# Mutations in a nanobody designed against a Zoogloeaceae nuclease

The target is a nuclease (SNase domain protein) from Zoogloeaceae.

Target sequence: MTGYAAAALFTLGSLQTSSAYELTGRIISIADGDTVTLLDANLQQHKIRLSGIDAPERRQPFGNRSRLHLGALVFGRQVTADCPKTDRYNRAVCRLEVDGVDANLAQIEAGMAWHYKDYAREQRAPDRRRYAQAEDEARQSRRGLWADRAPVAPWDFRKARKNTPR

Starting nanobody, with each chain numbered sequentially: QVQLVESGGGLVQPRGSLRLSCAASGFSPKIRFMSWYRQAPGKEREMVSTIIIKDNSANYSDSVKGRFTISRDNAKNTVYLHMNSLKPEDTAVYYCNAVFYFEFPWGQGTQVTVSS

In silico complex, binder last:
């Protein structure tokens, strides 16, 4: 049963990547509605992926609007980022807080991003419910991207573009 | 519904100055943030400056830092963008934007043209 030793090695690797951490710094660029760059006090740049949300792609309807909305919330501001993990692309996966406001949640509430259901399995239950409820309320109120009667989720948009005939 | 009205744009010589205004009207809920964006022909709209209404703390894009100043008149629910040392690359339509509750209203824009 040597397979248990290999499983233990993967478990040890998971423990190193599952440690939560905090970043503090200034948001210096907004790549899109769920991706920013933070500059810390040591002048180190951190790519941040906003946890729990998925914003429309840049070429997708509301993609630019979503980017502009996130910029209005966080650009140039000193923020605290609560980061449960780093992803496989070396981005810090974080919830951003600016003056007591959860910027990730604010993107959902305004209809500028989706609650990312694949991440929901990793969310704590209260946060999962809060983000899901915010998305339902934004949808019911037809905020932002929900003004479209048949909006395409970013993950479906990405999948469809991979399959687009040449 | 909050309405934003920009004014103060125009034609100006290089190294000149302009003051843009953005007045908020309509319903009078508390606005949390106000911002200036700009859009040059064929370009994406970009952030210029933001101000937190509660404490007037301000931020600027690198391209305007040191030349532009955002400020607010608390009594009039109005923000200003003081633009100094203007350059031809500052030519754009300037838009005011606000964040309150879950709304993200835009003004109609005001044209700034810096002659080359």
């Amino acid at each position: 049963m040597t397979g248990y030793a290999a499983a233990a090695l993967f478990t040890l690797g998971s423990l190193q990547t599952s440690s939560a951490y905090e970043l503090t710094g200034r948001i210096i660029s907004i790549a899109d509605g769920d991706t920013v760059t933070l500059l810390d006090a040591n002048l180190q740049q951190h790519k941040i992926r906003l946890s729990g949300i998925d914003a429309p792609e840049r070429r997708q309807p509301f993609g630019n609007r979503s980017r502009l909305h996130l910029g209005a919330l966080v650009f140039g501001r000193q923020v605290t980022a609560d980061c449960p993990k780093t992803d496989r692309y070396n981005r810090a996966v974080c919830r951003l807080e600016v003056d007591g406001v959860d910027a990730n949640l604010a993107q959902i509430e305004a209809g500028m991003a989706w609650h990312y259901k694949d991440y929901a399995r990793e969310q704590r239950a209260p946060d999962r419910r809060r983000y899901a409820q915010a998305e339902d309320e934004a949808r019911q109120s037809r905020r932002g991207l929900w003004a479209d009667r048949a909006p395409v989720a970013p993950w479906d948009f990405r999948k469809a573009r991979k399959n687009t005939p040449r | 519904q909050v309405q934003l009205v920009e004014s103060g744009g125009g034609l100006v010589q290089p190294r000149g100055s302009l003051r843009l205004s953005c007045a908020a009207s309509g319903f009078s809920p508390k606005i949390r943030f106000m911002s200036w964006y700009r859009q040059a022909p064929g370009k994406e709209r970009e952030m210029v400056s933001t101000i937190i209404i509660k404490d007037n703390s301000a931020n600027y894009s690198d391209s305007v830092k040191g030349r532009f100043t955002i400020s607010r008149d608390n009594a009039k629910n109005t923000v200003y963008l003081h633009m100094n040392s203007l350059k031809p690359e500052d030519t754009a339509v300037y838009y005011c934007n606000a964040v309150f509750y879950f709304e993200f209203p835009w003004g109609q824009g005001t044209q700034v043209t810096v002659s080359s």

All structures and binding changes described here are computed predictions, not measurements.

## Trial 1: Asn59Ile/Val99Phe

In the starting binder, Asn59 of CDR2 rests on target Gly76 and hydrogen-bonds to its backbone, while Val99 of CDR3 grazes target Ala72 and Leu73. As a result of Asn59Ile/Val99Phe, predicted affinity decreases sharply. No reliable bound arrangement emerges. Isoleucine cannot supply the hydrogen bond and phenylalanine may crowd the target helix, so either could be responsible.

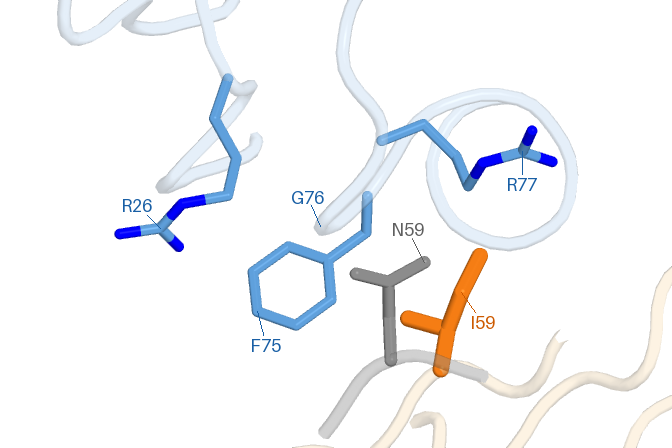
Asn59Ile near target Phe75, Gly76 and Arg77, with the old side chain gray, the new one orange and target residues blue. Dashes in these pictures mark polar contacts in a single prediction; only those that persist from model to model count as bonds in the text.

## Trial 2: Ile52Tyr/Phe104Gln

Ile52 of CDR2 lies against target Arg77, and Phe104 of CDR3 covers target Leu68, His69 and Ala72. The Ile52Tyr/Phe104Gln variant is predicted to bind far worse than the working design. Its placement on the target is uncertain. Polar glutamine probably covers this largely nonpolar patch poorly, although the bulkier Tyr52 may also interfere.

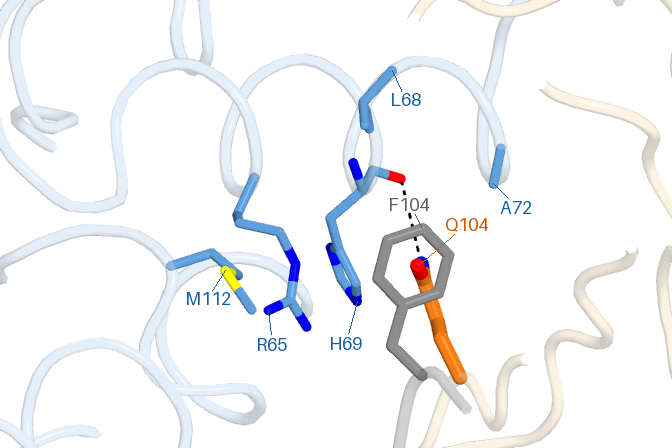
Phe104Gln near target Leu68, His69 and Ala72.

## Trial 3: Asn59Gln

This mutation lengthens the amide side chain that bonds to the backbone of target Gly76. Introducing Asn59Gln gives much looser predicted binding. The new contacts cannot be assigned with confidence. Because the amide is retained, the loss suggests that side-chain length matters beside this target loop.

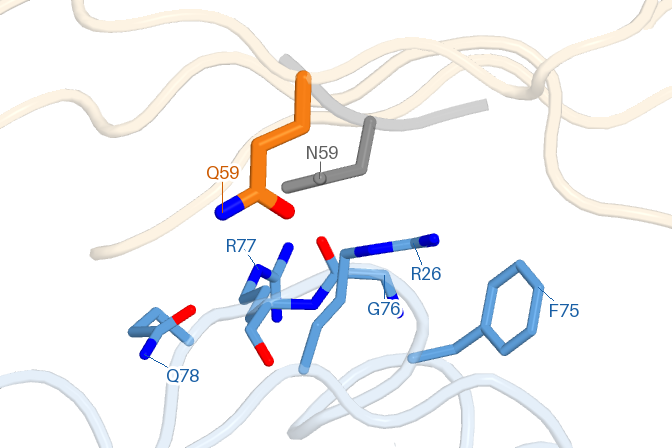
Asn59Gln beside target Phe75, Gly76 and Arg77.

## Trial 4: Phe33Tyr

Phe33 of CDR1, which sits against target Leu73 and Arg77, gains a hydroxyl. Phe33Tyr leaves predicted binding about as it is, and the working design keeps phenylalanine. Tyrosine touches the same two residues, so the shared ring probably provides the useful contact here.

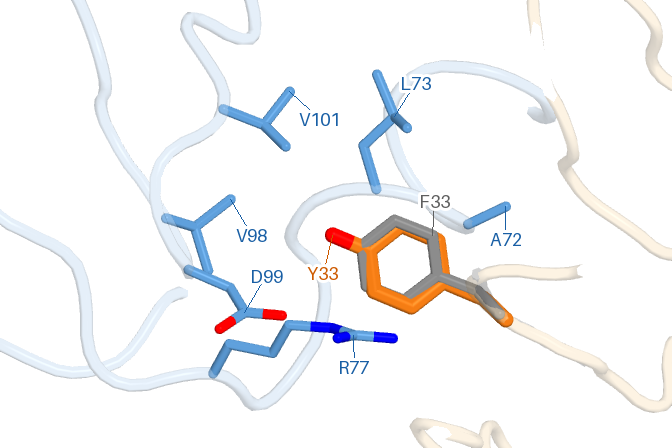
Phe33Tyr with target Leu73, Arg77 and Asp99.

## Trial 5: Asn59Ile

Asn59, the hydrogen-bond partner of target Gly76, now becomes isoleucine with no accompanying mutation. Carrying Asn59Ile, the modelled complex appears far less stable than that of the working design. It has no dependable geometry, and this mutation alone could account for trial 1. Taken with the glutamine result, it suggests that the site needs a side chain both short and polar.

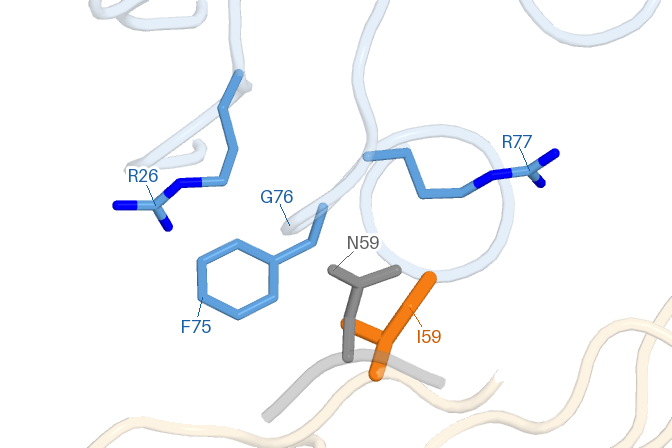
Asn59Ile beside target Arg26, Phe75, Gly76 and Arg77.

## Trial 6: Ala58Thr/Phe102Gly

Ala58 of CDR2 has no consistent target contact, whereas Phe102 of CDR3 leans on target Glu109 and Arg143. Under Ala58Thr/Phe102Gly, predicted affinity goes down. Thr58 finds no lasting partner, and Gly102 only brushes target Glu109, Ala110 and Arg143. Lost ring packing and a more flexible loop are plausible causes, though an effect of Thr58 is not excluded.

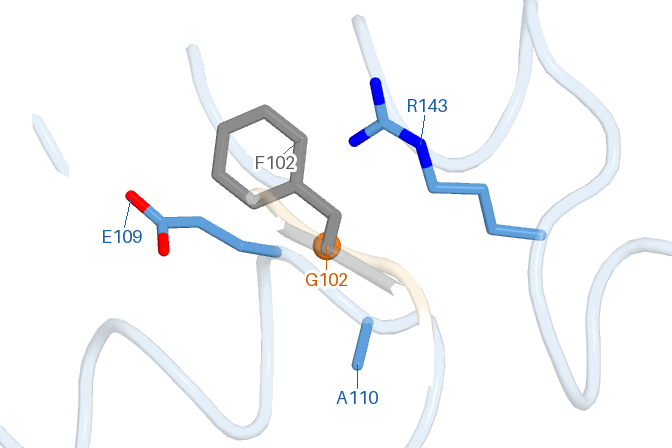
Phe102Gly with target Glu109, Ala110 and Arg143.

## Trial 7: Ile52Glu/Phe102Tyr

The binder's Ile52 contacts target Arg77, and its Phe102 contacts target Glu109 and Arg143. As a result of Ile52Glu/Phe102Tyr, computed affinity decreases. Tyr102 preserves the ring's contacts, but Glu52 sits close to target Asp99 and forms no salt bridge with Arg77. Repulsion between the two acids is the likelier cause, although the pair does not isolate it.

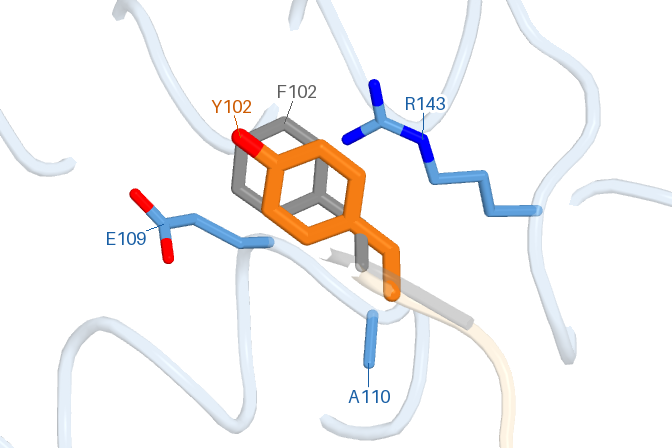
Phe102Tyr with target Glu109, Ala110 and Arg143.

## Trial 8: Arg32Met/Phe33Gln

In CDR1, Arg32 lightly touches target Val101, and Phe33 meets target Leu73 and Arg77. For the Arg32Met/Phe33Gln variant, predicted binding is far worse. The binder cannot be placed reliably. A positive charge and an aromatic ring disappear together, and either loss may matter.

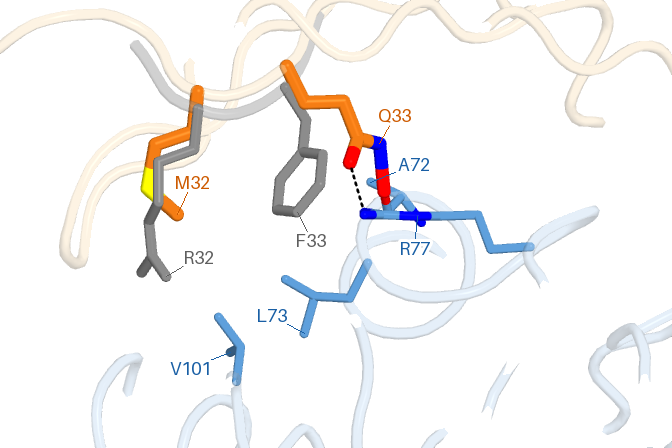
Arg32Met/Phe33Gln near target Leu73, Arg77 and Val101.

## Trial 9: Phe102Glu

An acid replaces the CDR3 ring that lies against target Glu109 and Arg143. With Phe102Glu introduced, much looser binding is expected. No trustworthy contacts are available. Glutamate could in principle pair with target Arg143, but lost packing and repulsion from target Glu109 probably outweigh that attraction.

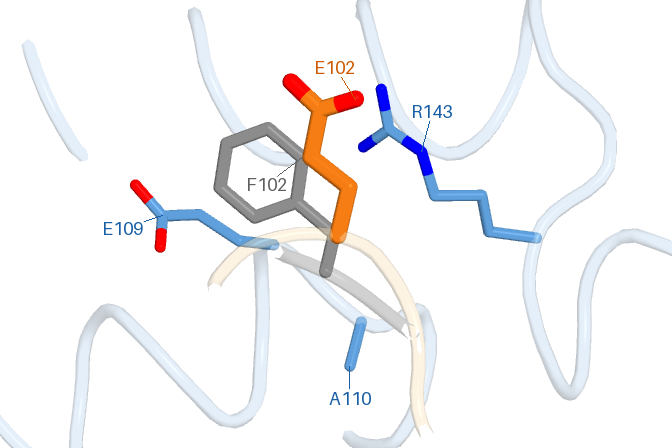
Phe102Glu near target Glu109, Ala110 and Arg143.

## Trial 10: Phe33Leu/Phe104Met

Two binder rings become nonaromatic, hydrophobic side chains: Phe33, on target Leu73 and Arg77, and Phe104, on target Leu68, His69 and Ala72. Phe33Leu/Phe104Met greatly weakens predicted binding. The bound geometry is unresolved. Hydrophobicity alone seems insufficient at one or both positions, where a broad, rigid ring may fit better.

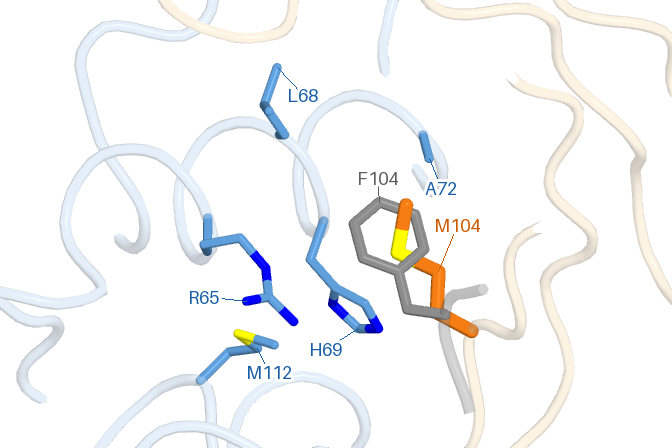
Phe104Met near target Leu68, His69 and Ala72.

## Trial 11: Val99Ala

This mutation trims Val99, a CDR3 residue that only just reaches target Ala72 and Leu73. With Val99Ala, the modelled complex appears much less stable than that of the working design. No convincing arrangement results, and the faint original contacts do not explain so large a loss. Valine may fill a small space or support the shape of CDR3.

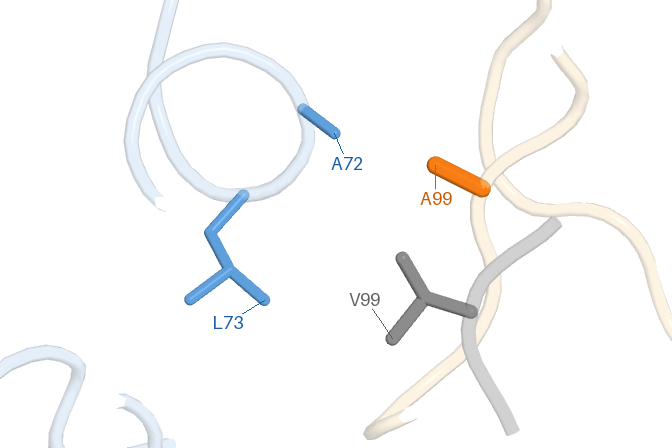
Val99Ala beside target Ala72 and Leu73.

## Trial 12: Tyr101Arg

Tyr101 of CDR3 makes no persistent contact with the target. Under Tyr101Arg, predicted affinity goes up, and this variant becomes the working design. Arg101 lies against target Glu109 and forms a salt bridge with it. The gain probably comes from a long, positive side chain reaching an acid that tyrosine leaves unpaired.

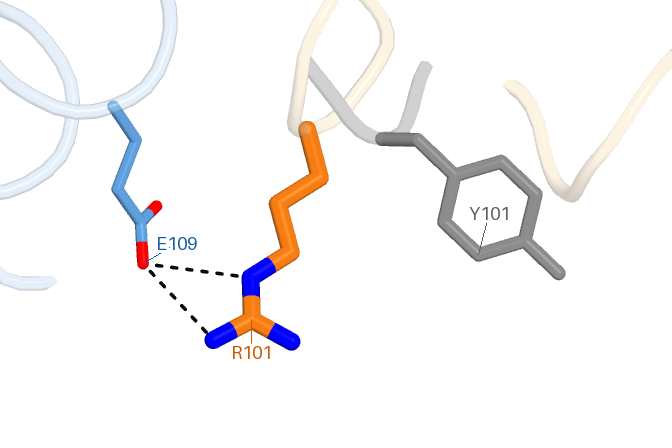
Tyr101Arg with target Glu109.

## Trial 13: Phe104Tyr

In the new working design, Phe104 contacts target Leu68, His69, Ala72 and Met112. As a result of Phe104Tyr, predicted affinity decreases steeply. Tyr104 hydrogen-bonds to target His69 and touches Ala110, but gives up the other three partners. Binder Arg101 also loses its packing against target Glu109. Accommodating the hydroxyl seems to cost more nonpolar contact than the hydrogen bond repays.

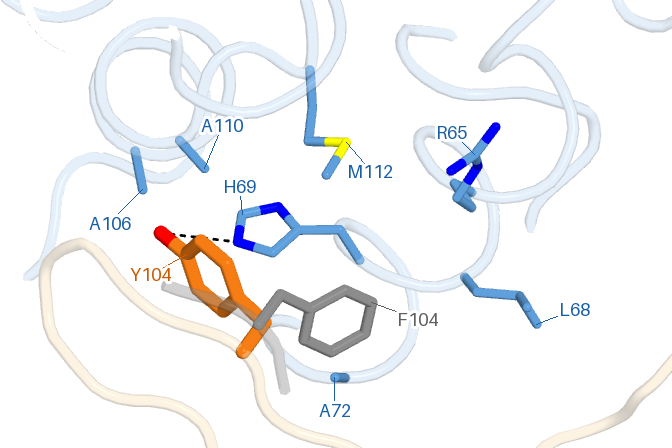
Phe104Tyr among target Leu68, His69, Ala72, Ala110 and Met112.

## Trial 14: Asn97Leu

Asn97, at the base of CDR3, makes marginal contact with target Ala72. The Asn97Leu variant is predicted to bind far worse. Leu97 touches Ala72 just as lightly, but binder Phe104 loses target Leu68 and Ala72, and binder Arg101 no longer packs against target Glu109. These indirect losses suggest that Asn97 helps position the loop.

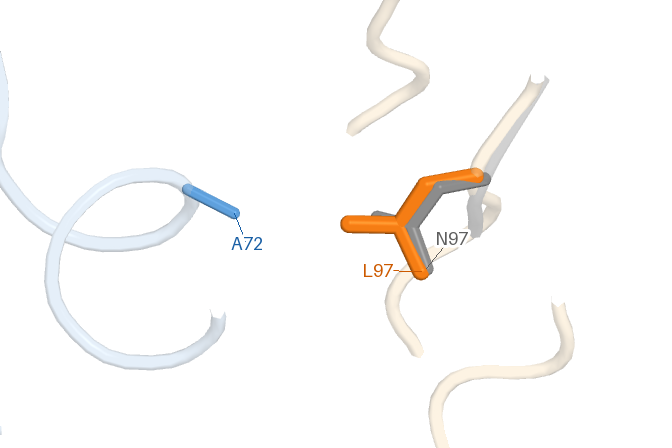
Asn97Leu beside target Ala72.

## Trial 15: Phe102Tyr

The binder ring against target Glu109 and Arg143 gains a hydroxyl, this time as a single mutation. Introducing Phe102Tyr gives roughly steady predicted binding, and the mutation is not retained. Both contacts persist, suggesting that either ring serves. This points further to Ile52Glu as the liability in trial 7, although the working design has since changed.

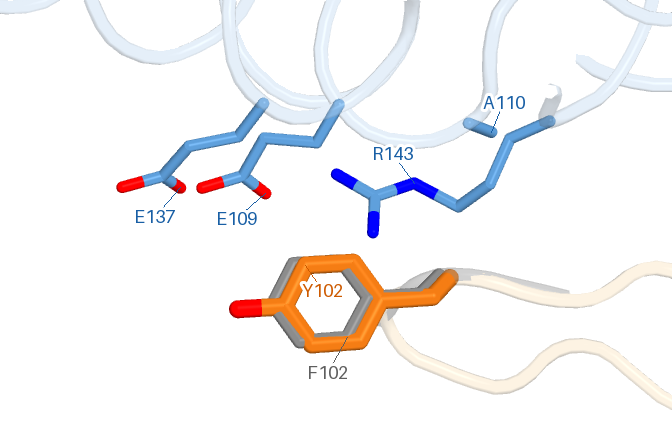
Phe102Tyr with target Glu109, Ala110, Glu137 and Arg143.

## Trial 16: Arg32Glu/Phe102Trp

Binder Arg32 skims target Val101 and Ala106, while binder Phe102 rests on target Glu109 and Arg143. Arg32Glu/Phe102Trp weakens predicted binding severely. Glu32 has no stable target contact, and Trp102 keeps target Arg143 but trades Glu109 for Ala110. Binder Arg101 loses both its salt bridge and its packing with target Glu109, and binder Phe104 loses target Met112. The larger ring may displace CDR3, but the charge reversal could also contribute.

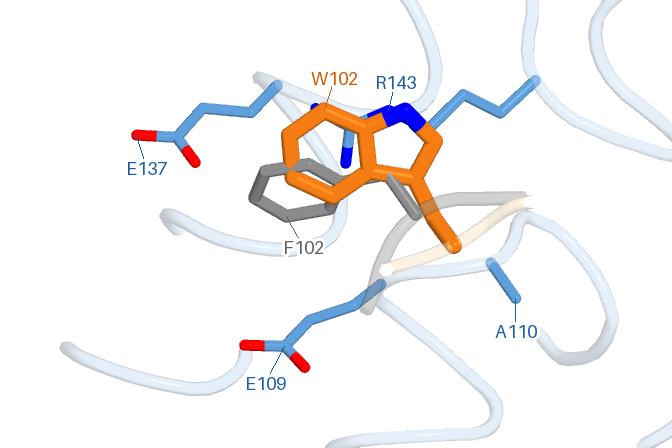
Phe102Trp with target Glu109, Ala110 and Arg143.

## Trial 17: Phe33Tyr/Ile52Thr

In the working design, Phe33 contacts target Leu73 and Ile52 contacts target Arg77. Carrying Phe33Tyr/Ile52Thr, the modelled complex appears more stable, and both mutations join the working design. Tyr33 lies against target Leu73 and Arg77 and hydrogen-bonds to target Asp99. Thr52 only grazes Arg77, while binder Val99 settles against target Ala72. Phe33Tyr alone makes little difference in trial 4, so the smaller Thr52 may give tyrosine room to reach the acid. Thr52 is never tested alone, however, and binder Arg101 is now present too.

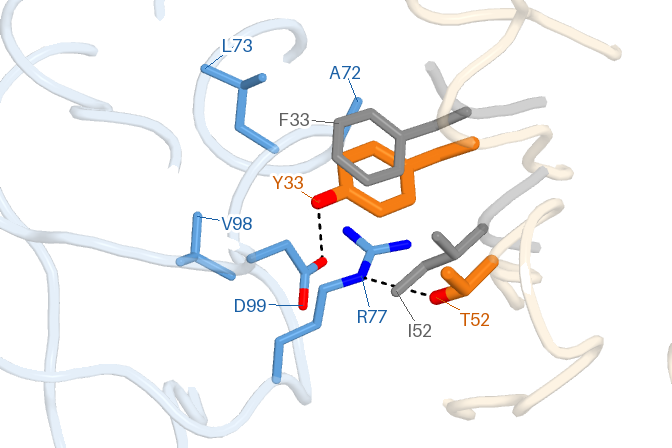
Phe33Tyr/Ile52Thr near target Ala72, Leu73, Arg77 and Asp99.

## Trial 18: Arg32Tyr

Arg32 of CDR1 now sits against target Val101. Under Arg32Tyr, predicted affinity goes down sharply, so arginine stays. Tyr32 keeps the same partner, and the contacts do not explain the loss. Arginine's charge or flexibility may matter, which would also fit the methionine and glutamate variants.

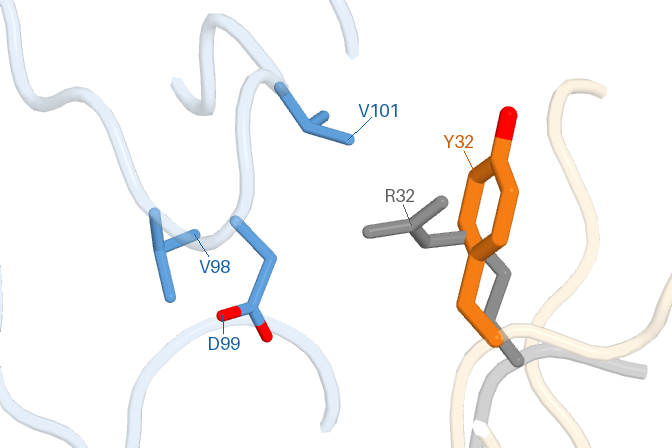
Arg32Tyr near target Val98, Asp99 and Val101.

## Resulting design

The best design carries Phe33Tyr/Ile52Thr/Tyr101Arg. It is predicted to bind far better than the starting nanobody, and its interface is modelled with confidence.

Final sequence: QVQLVESGGGLVQPRGSLRLSCAASGFSPKIRYMSWYRQAPGKEREMVSTITIKDNSANYSDSVKGRFTISRDNAKNTVYLHMNSLKPEDTAVYYCNAVFRFEFPWGQGTQVTVSS

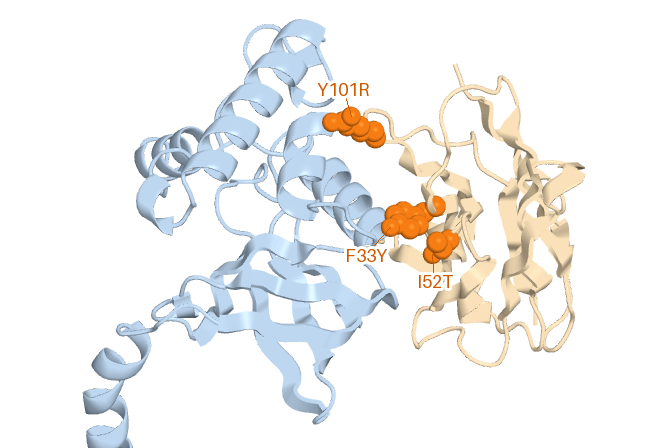
The whole final complex, with the target pale blue, the binder pale orange and the Phe33Tyr/Ile52Thr/Tyr101Arg side chains as orange spheres.

## What the predictions favor

The predictions favor nonpolar cover for the target helix around Leu68, Ala72 and Leu73. Binder position 104 does best with phenylalanine, and position 99 with valine. The framework adds contacts that no trial tests: binder Tyr37, Arg45 and Trp106 lie against target Leu68, and binder Met47 against target Phe75. Binder Glu44 forms a salt bridge with target Arg67, and binder Thr50 hydrogen-bonds to target Arg77.

Around this patch, the favored binder complements two target acids. Its Arg101 pairs with target Glu109, and its Tyr33, accompanied by Thr52, hydrogen-bonds to target Asp99. Binder position 102 suits phenylalanine or tyrosine against target Glu109 and Arg143. The binder's Arg32, Asn59 and Asn97 are best kept, even though their direct contacts look modest.

The predictions disfavor a hydroxyl on binder Phe104, a smaller side chain at 99, leucine at 97, tyrosine at 32, glutamate at 102, and glutamine or isoleucine at 59. With less certainty, because the mutations come in pairs, they also argue against an acid at 32 or 52, glycine or tryptophan at 102, and removal of the ring at 33 or 104.